The target was a bacterial toxin of the BrnT family.

Target sequence: MEFEWDDNKRLKNIERHGLDFLDVWQLFDGDYIKGPAKLGEGGEERFLITGMIHGLYVTGVFTMRGTVTRVISLRRARNNERREHEEIHGS

Starting minibinder: NLLEGFDFRKKEDQRAALELLRNSDLSPEEMAELAAEAISRFVDEIEDPSEQEDIKRFARSFRRYAGRFSKKQSINYIASLMLYVRRALRDQ

In silico complex, binder last:
């Protein structure tokens, strides 16, 4: 899977959330929940992935650019997102 | 169908079905077809037409692209699909 991002947004995401887009591969390599695609501003489809990065529950926001997955943001998963992940995947 | 005995309104059945799939020799394409078949009657029970259509579209996308998925990715898609169906039915 190929990823891309705006590097300025990567740096801001580290500052705001302590999460580096460089680690995003872990989210897709493990157990995750993928949300339905929803239209964002300007008609761009976006989807959520909830999974694990370095043992933390993380939710990412993504869009597709051809076959490349563009990383929009990474944040700590909300309580309901973590509970849903635990319910279906266990641990 | 390997998954026909499960009640996907129940968390325990969803987890058991996923474990069965993890231990199976099914291809991603086979898993996509079996999951879509097994959940169809539960999807038909969803009262909100837009929510039902979102879930059907998710299932169609999975089936269309299943040949490109690893087994892990297929399990993640099925897990997501099961969760959405159970959540939709719980909320009505």
């Amino acid at each position: 899977m190929e990823f891309e991002w705006d590097d300025n947004k990567r740096l801001k995401n580290i500052e705001r959330h302590g999460l580096d887009f460089l680690d995003v591969w872990q989210l897709f390599d493990g157990d995750y929940i993928k949300g339905p695609a929803k239209l964002g501003e300007g008609g761009e489809e976006r989807f959520l992935i909830t999974g694990m990065i370095h043992g933390l529950y993380v939710t990412g926001v993504f869009t597709m650019r051809g076959t490349v997955t563009r990383v929009i943001s990474l944040r700590r998963a909300r309580n309901n997102e973590r509970r849903e992940h635990e319910e279906i995947h266990g641990s | 169908n390997l998954l026909e005995g499960f009640d996907f309104r129940k968390k325990e059945d969803q987890r058991a079905a996923l474990e069965l799939l993890r231990n199976s020799d099914l291809s991603p394409e086979e898993m996509a077809e079996l999951a879509a078949e097994a959940i169809s009657r539960f999807v038909d029970e969803i009262e909100d037409p837009s929510e039902q259509e979102d879930i059907k579209r998710f299932a169609r996308s999975f089936r269309r692209y299943a040949g490109r998925f690893s087994k892990k990715q297929s399990i993640n898609y099925i897990a997501s699909l099961m969760l959405y169906v159970r959540r939709a039915l719980r909320d009505q």

Every structure and binding outcome here is a prediction drawn from a modelled interface, and none was measured.

## Design 1: Gln14Glu/Arg87Met

With these swaps, the binder badly underperformed the starting design in silico and found no reliable docking position. Gln14, on its first helix, had rested against the target's Ile88, while Arg87, on the fourth, had formed a salt bridge with the target's Glu84. Both swaps made the binder more negative beside an acidic helix, a plausible cause of the decline.

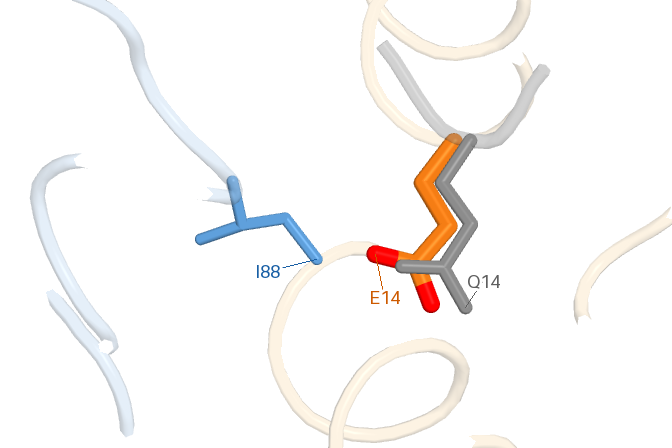
Gln14Glu is shown beside the target's Ile88, with the old side chain gray, the new one orange and target residues blue. These views use one predicted model apiece and draw its polar contacts as dashes; only those that persist from model to model count as bonds in the text.

## Design 2: Lys11Phe/Gln14Leu/Phe58Tyr

This combination was a far poorer predicted binder. Lys11 and Gln14 had lain against the target's Glu87 and Ile88, and Phe58, on the third helix, against its Lys34, Gly35 and Pro36. The swaps removed a positive charge near a glutamate and added a hydroxyl at a packing contact, but without a credible model of the complex, none could be singled out.

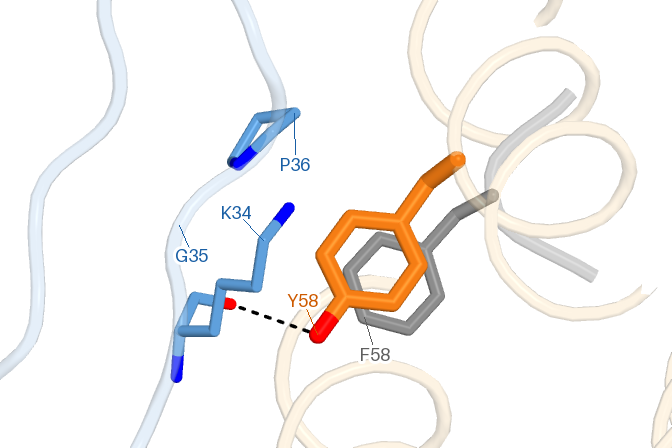
Phe58Tyr is shown with the target's Lys34, Gly35 and Pro36.

## Design 3: Lys11Tyr/Gln14Phe/Asn76His

These swaps were predicted to destabilize the complex severely, leaving its arrangement uncertain. Besides placing aromatic rings near the target's Glu87 and Ile88, they replaced Asn76 on the fourth helix. That asparagine had hydrogen-bonded to the target's backbone at Gly30 and Tyr32, a geometry histidine may have been unable to copy.

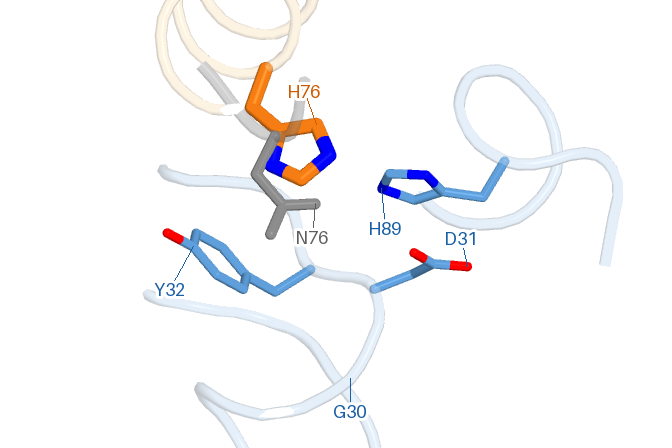
Asn76His is shown with the target's Gly30, Asp31, Tyr32 and His89.

## Design 4: Asn76Phe

Alone, Asn76Phe underperformed by a wide margin in silico, and no dependable binding mode emerged. Phenylalanine cannot make the side-chain hydrogen bonds that asparagine offered the target's Gly30 and Tyr32. Its ring might also have crowded the loop, so either lost bonding or added bulk could have been responsible.

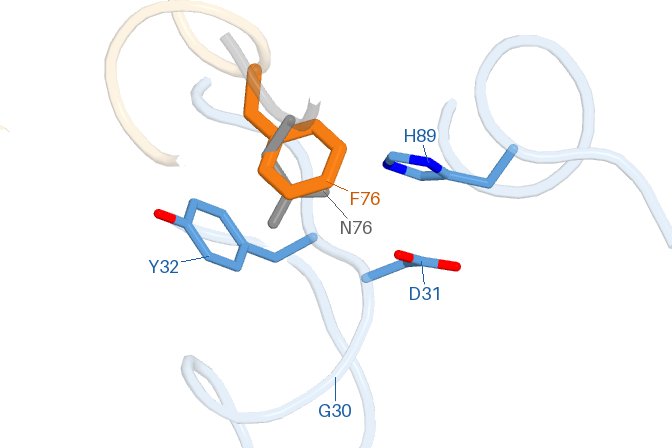
Phenylalanine replaces Asn76 near the target's Gly30, Asp31, Tyr32 and His89.

## Design 5: Asn76Ala

Asn76Ala also gave a much poorer predicted binder that could not be placed with confidence. Alanine is too small to crowd the target's loop, so bulk could not explain both single swaps. The likelier shared cause was loss of the amide and its hydrogen bonds. The starting design remained the incumbent, the best so far.

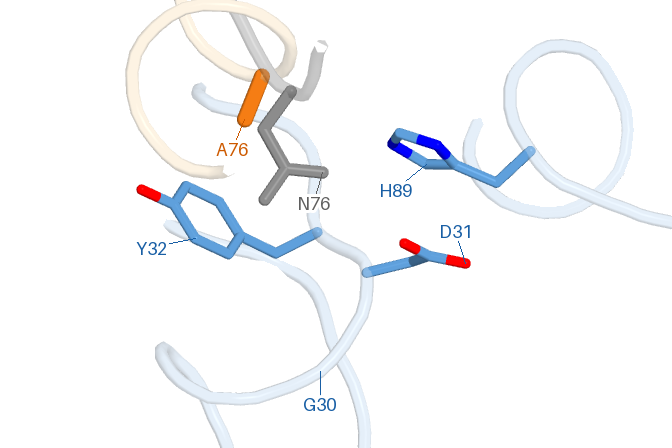
Alanine replaces Asn76 near the target's Gly30, Asp31, Tyr32 and His89.

## Design 6: Met31Ile/Phe42Tyr

This pair greatly outperformed the incumbent in silico and replaced it. Both positions lay on the binder's second helix, and neither touched the target consistently before or after. Elsewhere, the binder's Lys11 gained a salt bridge to the target's Glu87, Asp54 met Pro36, and Arg87 nestled against Glu84, while Ala79 drew away from Ile88. The swaps may have adjusted how the binder's helices sat together, but neither was tested alone.

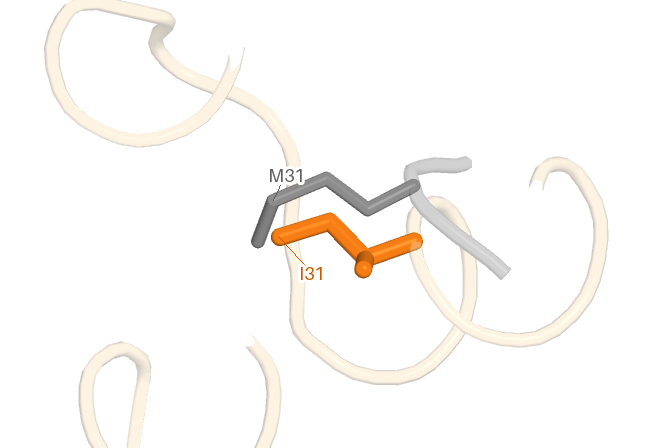
Met31Ile is shown with no target residue close enough to draw.

## Design 7: Phe58Val/Arg86Leu

Predicted binding fell sharply with these swaps, and the docking became uncertain. In the incumbent, Phe58 leaned on the target's Lys34 and Arg86 paired with its Glu87. Valine has less reach than phenylalanine and leucine has no charge, so both contacts may have suffered.

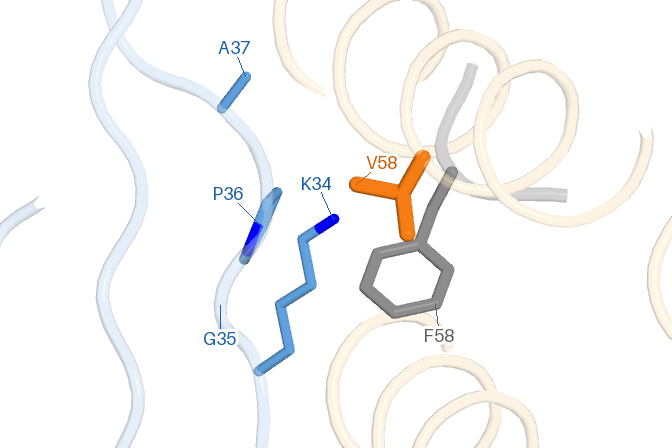
Phe58Val is shown with the target's Lys34, Gly35, Pro36 and Ala37.

## Design 8: Phe58Met/Asn76Ala/Leu83Tyr

This design was a far poorer predicted binder, with no trustworthy placement. It disturbed Phe58 against the target's Lys34, Asn76 against the loop around Gly30, and Leu83 against Ile33 and Glu84. Asn76Ala had been very damaging alone, so the result said little about its companions.

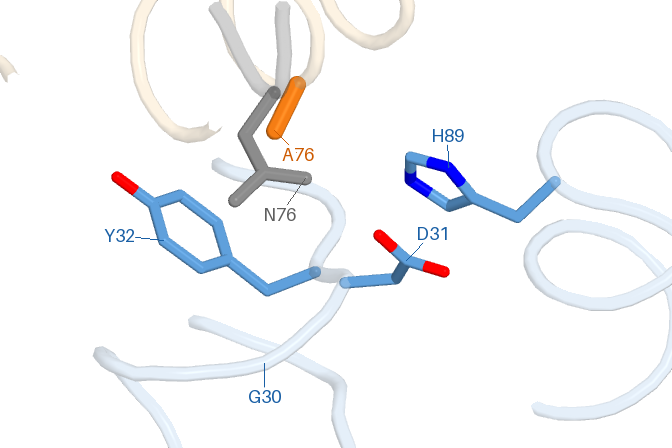
Asn76Ala is shown near the target's Gly30, Asp31, Tyr32 and His89, with the variant laid onto the earlier design's pose.

## Design 9: Phe58Met

By itself, Phe58Met underperformed the incumbent in silico. Methionine only grazed the target's Lys34, where the ring had made firm contact. The binder's Tyr77 gained a hydrogen bond to that lysine, but Lys11 lost its bridge to the target's Glu87. A broad, flat ring apparently suited this surface better than a flexible hydrophobic chain.

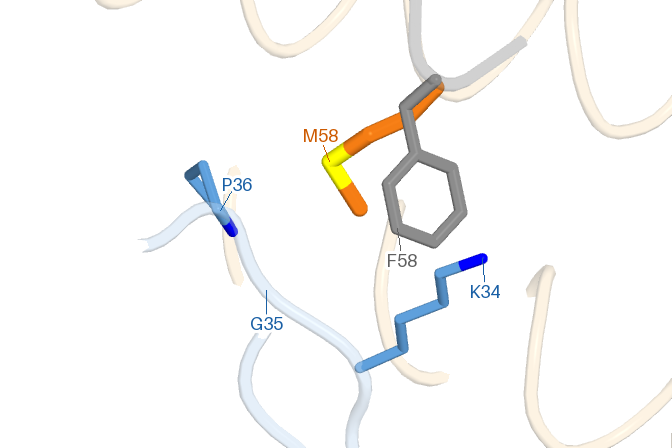
Phe58Met is shown beside the target's Lys34, Gly35 and Pro36.

## Design 10: Arg68Gln/Lys72Glu

The complex was predicted to be strongly destabilized by this pair, and no convincing arrangement remained. Arg68 had only brushed the target's Thr67, whereas Lys72 had lain along Gly30 and formed a salt bridge with Asp31. Reversing the charge beside that acidic loop was the likelier culprit, though the swaps were not separated.

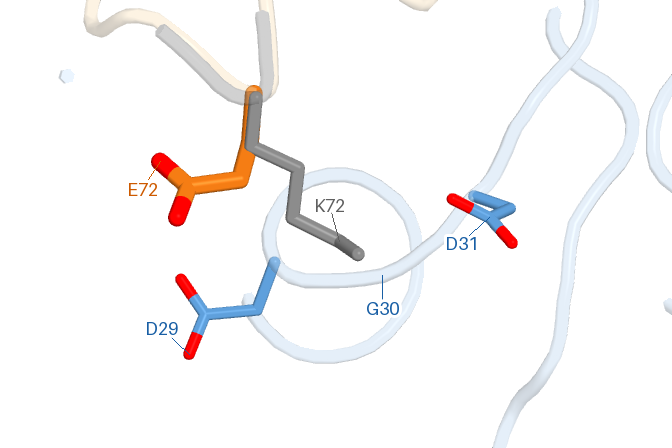
Lys72Glu is shown with the target's Asp29, Gly30 and Asp31.

## Design 11: Phe69Leu

Phe69Leu produced a better predicted binder and became the incumbent. Neither side chain at this binder loop position made lasting contact with the target. The binder even lost Lys11's bridge to the target's Glu87 and Arg87's close packing with Glu84, so the contacts did not explain the gain.

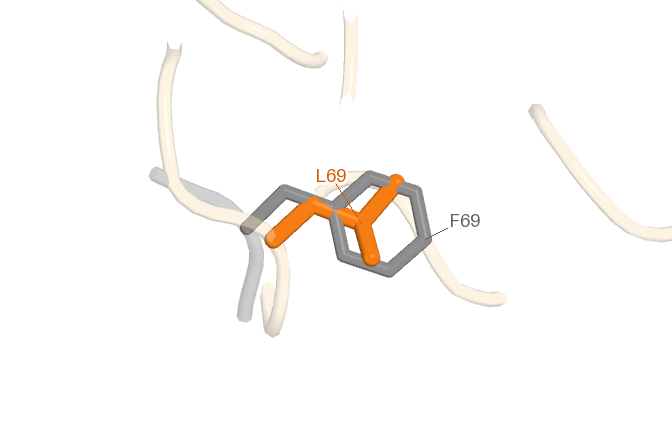
Phe69Leu is shown with no target residue within drawing range.

## Design 12: Ala79Gln/Arg86Asn

These fourth-helix swaps underperformed heavily in silico, yielding no reliable complex. Ala79 had sat just within reach of the target's Ile88 and His89, where glutamine may have lacked room. Asparagine, short and neutral, could not reproduce Arg86's salt bridge with the target's Glu87.

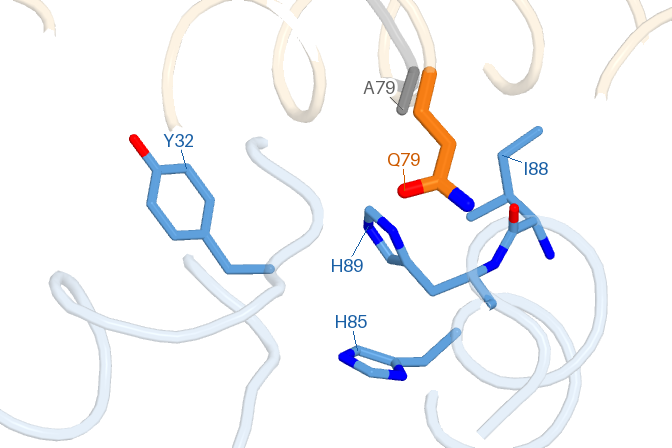
Ala79Gln is shown near the target's Tyr32, His85, Ile88 and His89, with the variant laid onto the earlier design's pose.

## Design 13: Asn76Asp/Leu83Ile

Despite their chemical modesty, these swaps made a much poorer predicted binder whose position was unresolved. Aspartate resembles asparagine in shape, but cannot donate hydrogen bonds to the target's backbone and would bring negative charge near its Asp31. Isoleucine, branching closer to the main chain, may also have altered Leu83's fit against the target's Ile33 and Glu84.

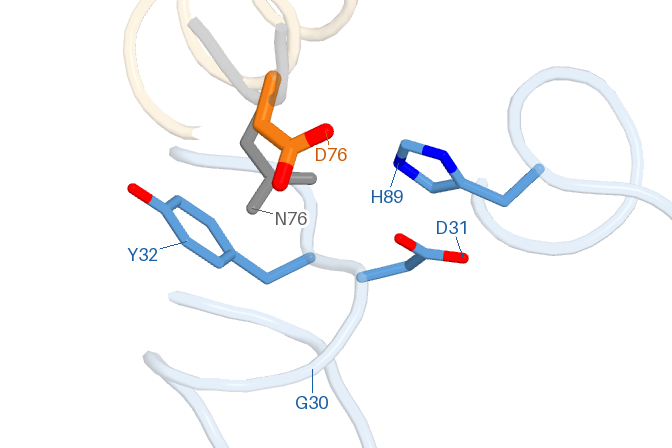
Asn76Asp is shown with the target's Gly30, Asp31, Tyr32 and His89.

## Design 14: Tyr84Asp/Arg87Gln

This pair was predicted to destabilize the complex greatly. The binder's Tyr84 had covered the target's Lys34, Gly35 and Pro36 and hydrogen-bonded to the Lys34 backbone, but aspartate scarcely reached Pro36. Glutamine at 87 traded a salt bridge with the target's Glu84 for glancing contacts with Glu84 and Glu87. Lost packing and lost charge pairing probably both contributed.

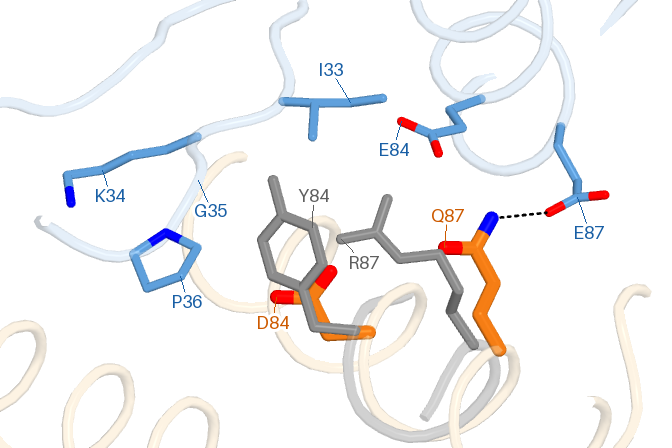
Tyr84Asp/Arg87Gln is shown with the target's Ile33, Lys34, Gly35, Pro36, Glu84 and Glu87.

## Design 15: Leu83Phe

In silico, Leu83Phe fell far below the incumbent. Leucine had touched the target's Ile33 and Glu84, whereas the ring kept Glu84 and exchanged Ile33 for Ile88. The binder's Phe58 gained contact with Pro36, but Gln14 lost Ile88 and Tyr84 no longer lay against Lys34. With these neighbors, the larger side chain seemed to shift the fit unfavorably.

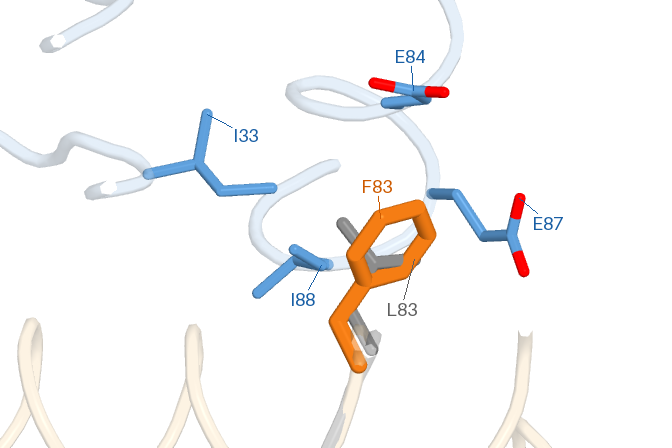
Leu83Phe is shown among the target's Ile33, Glu84, Glu87 and Ile88.

## Design 16: Ser80Trp/Leu83Tyr/Arg86Lys

This design was a far poorer predicted binder. Ser80 had fitted against the target's Ile33 and Lys34, hydrogen-bonding to the latter's backbone. The binder now docked differently, with Trp80 on the target's Phe3 and Trp25, Tyr83 skimming Glu2 and Phe3, and Lys86 lacking a regular partner. The original site probably could not accommodate so much added bulk.

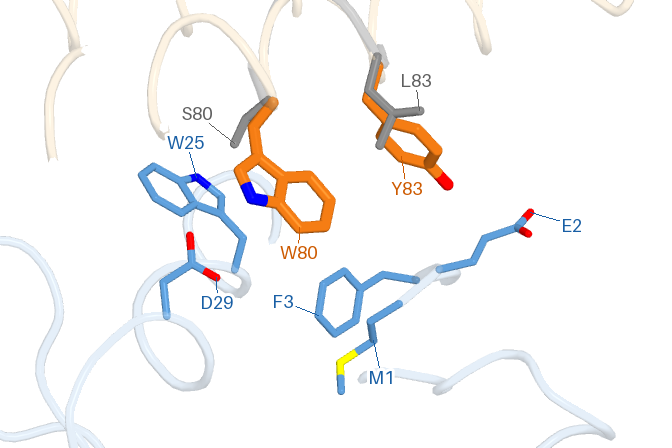
Ser80Trp and Leu83Tyr are shown near the target's Met1, Glu2, Phe3, Trp25 and Asp29, with the old binder laid onto the new pose.

## Design 17: Arg57His/Phe58Leu/Leu83Thr

The three swaps underperformed severely in silico and left no credible docking. Arg57 had hydrogen-bonded to the target's Ala37 backbone, Phe58 had covered Lys34 and Gly35, and Leu83 had met Ile33 and Glu84. Each replacement was smaller, suggesting lost reach across the interface.

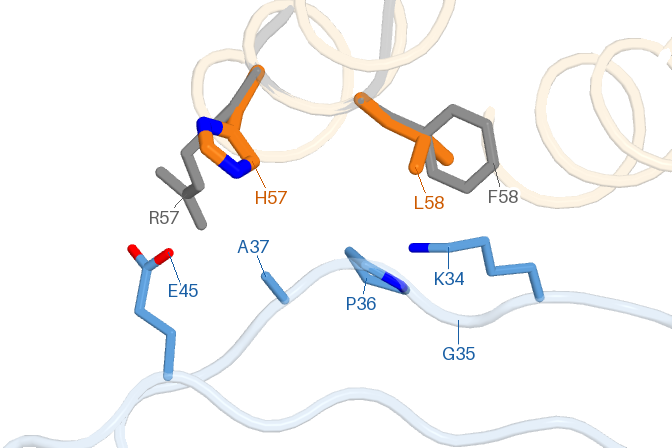
Arg57His and Phe58Leu are shown near the target's Lys34, Gly35, Pro36, Ala37 and Glu45, with the variant laid onto the earlier design's pose.

## Design 18: Tyr77Asp/Leu83Phe/Tyr84Leu

Together, these swaps were predicted to stabilize the complex, making this the new incumbent. Tyr77 had simply rested on the target's Lys34; aspartate added a salt bridge to it and a hydrogen bond to Tyr32. Phe83 spanned the target's Ile33, Glu84, Glu87 and Ile88. Leu84 kept contact with Gly35 and Pro36 but gave up Lys34.

On the binder's third helix, Arg57 reached the target's Glu45, and Phe58 and Ser61 met Phe47. Gln14 and Leu18 let go of the target's Ile88, and Asp54 lost a bridge to Lys38. Since Leu83Phe alone had been harmful, its effect evidently depended on context. Shrinking the two tyrosines may have let the helix settle with the ring in place.

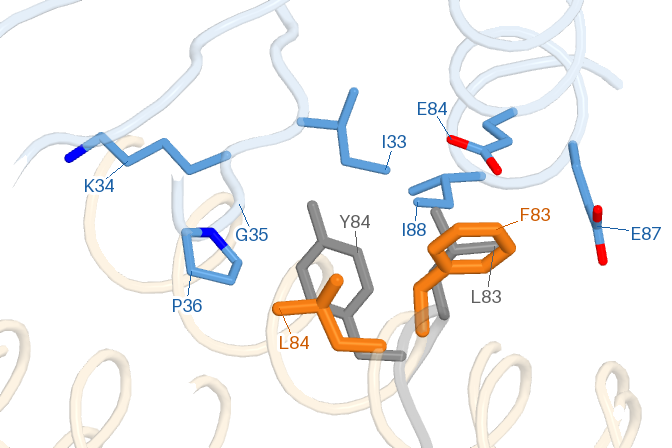
Leu83Phe and Tyr84Leu are shown with the target's Ile33, Lys34, Gly35, Pro36, Glu84, Glu87 and Ile88.

## Design 19: Phe58Arg/Lys72Arg

This pair gave a much poorer predicted binder. Arg58 hydrogen-bonded to the target's Gly35 backbone and touched Pro36 and Ala37, but abandoned Phe47 and brought positive charge close to Lys34. Arg72 kept the bridge to the target's Asp31 while losing a backbone hydrogen bond to Asp29. The binder's Arg57 and Ser61 also lost their packing, and Asp54 approached the target's Glu45. Repulsion and a loosened third helix probably outweighed the new contacts.

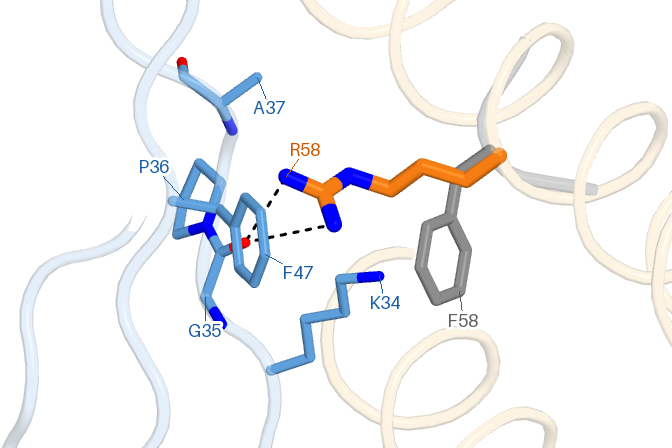
Phe58Arg is shown near the target's Lys34, Gly35, Pro36, Ala37 and Phe47, with the old binder laid onto the new pose.

## The resulting binder

Design 18 was the best overall, carrying Met31Ile/Phe42Tyr/Phe69Leu/Tyr77Asp/Leu83Phe/Tyr84Leu. It far outperformed the starting design in silico, with a confidently modelled interface.

Final sequence: NLLEGFDFRKKEDQRAALELLRNSDLSPEEIAELAAEAISRYVDEIEDPSEQEDIKRFARSFRRYAGRLSKKQSINDIASLMFLVRRALRDQ

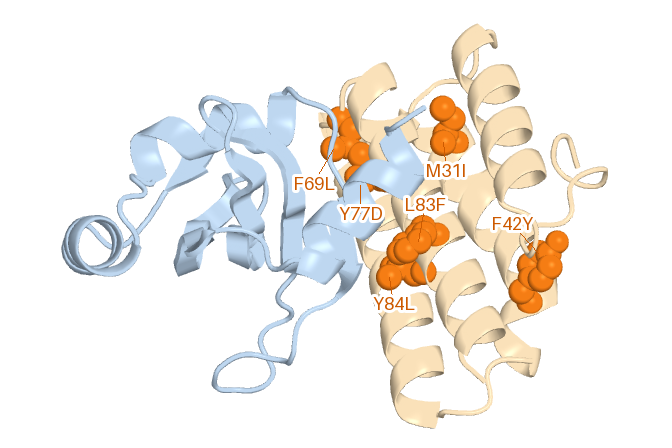
The final complex is shown with the target pale blue, the binder pale orange and side chains that differ from the start as orange spheres.

## What this target wants

The predictions favored a fourth helix anchored to the target's backbone by compact polar side chains. Asn76, bonded to the target's Gly30 and Tyr32, was the clearest requirement, as every design replacing it fared far worse. Ser80 bonded to the Lys34 backbone, and a design with added bulk at 80 and 83 docked differently.

They also favored complementary charges: the binder's Lys72 at the target's Asp31, Arg86 and Arg90 at Glu87, Arg87 at Glu84, Arg57 at Glu45, and Asp77 at Lys34. This evidence came from modelled contacts and combined swaps, so the worth of each pair remained uncertain.

For packing, the models preferred Phe58 against the target's Lys34 and Phe47, and hydrophobic side chains at binder positions 83 and 84 against Ile33, Gly35 and Pro36. Phenylalanine at 83 was favored only alongside Asp77 and Leu84. Swaps away from the interface, at 31 and 42 together and at 69, also improved predicted binding. The predictions argued against removing the amide at 76, stripping positive charge opposite the target's acidic patches, replacing the ring at 58, or enlarging 83 without adjusting its neighbors.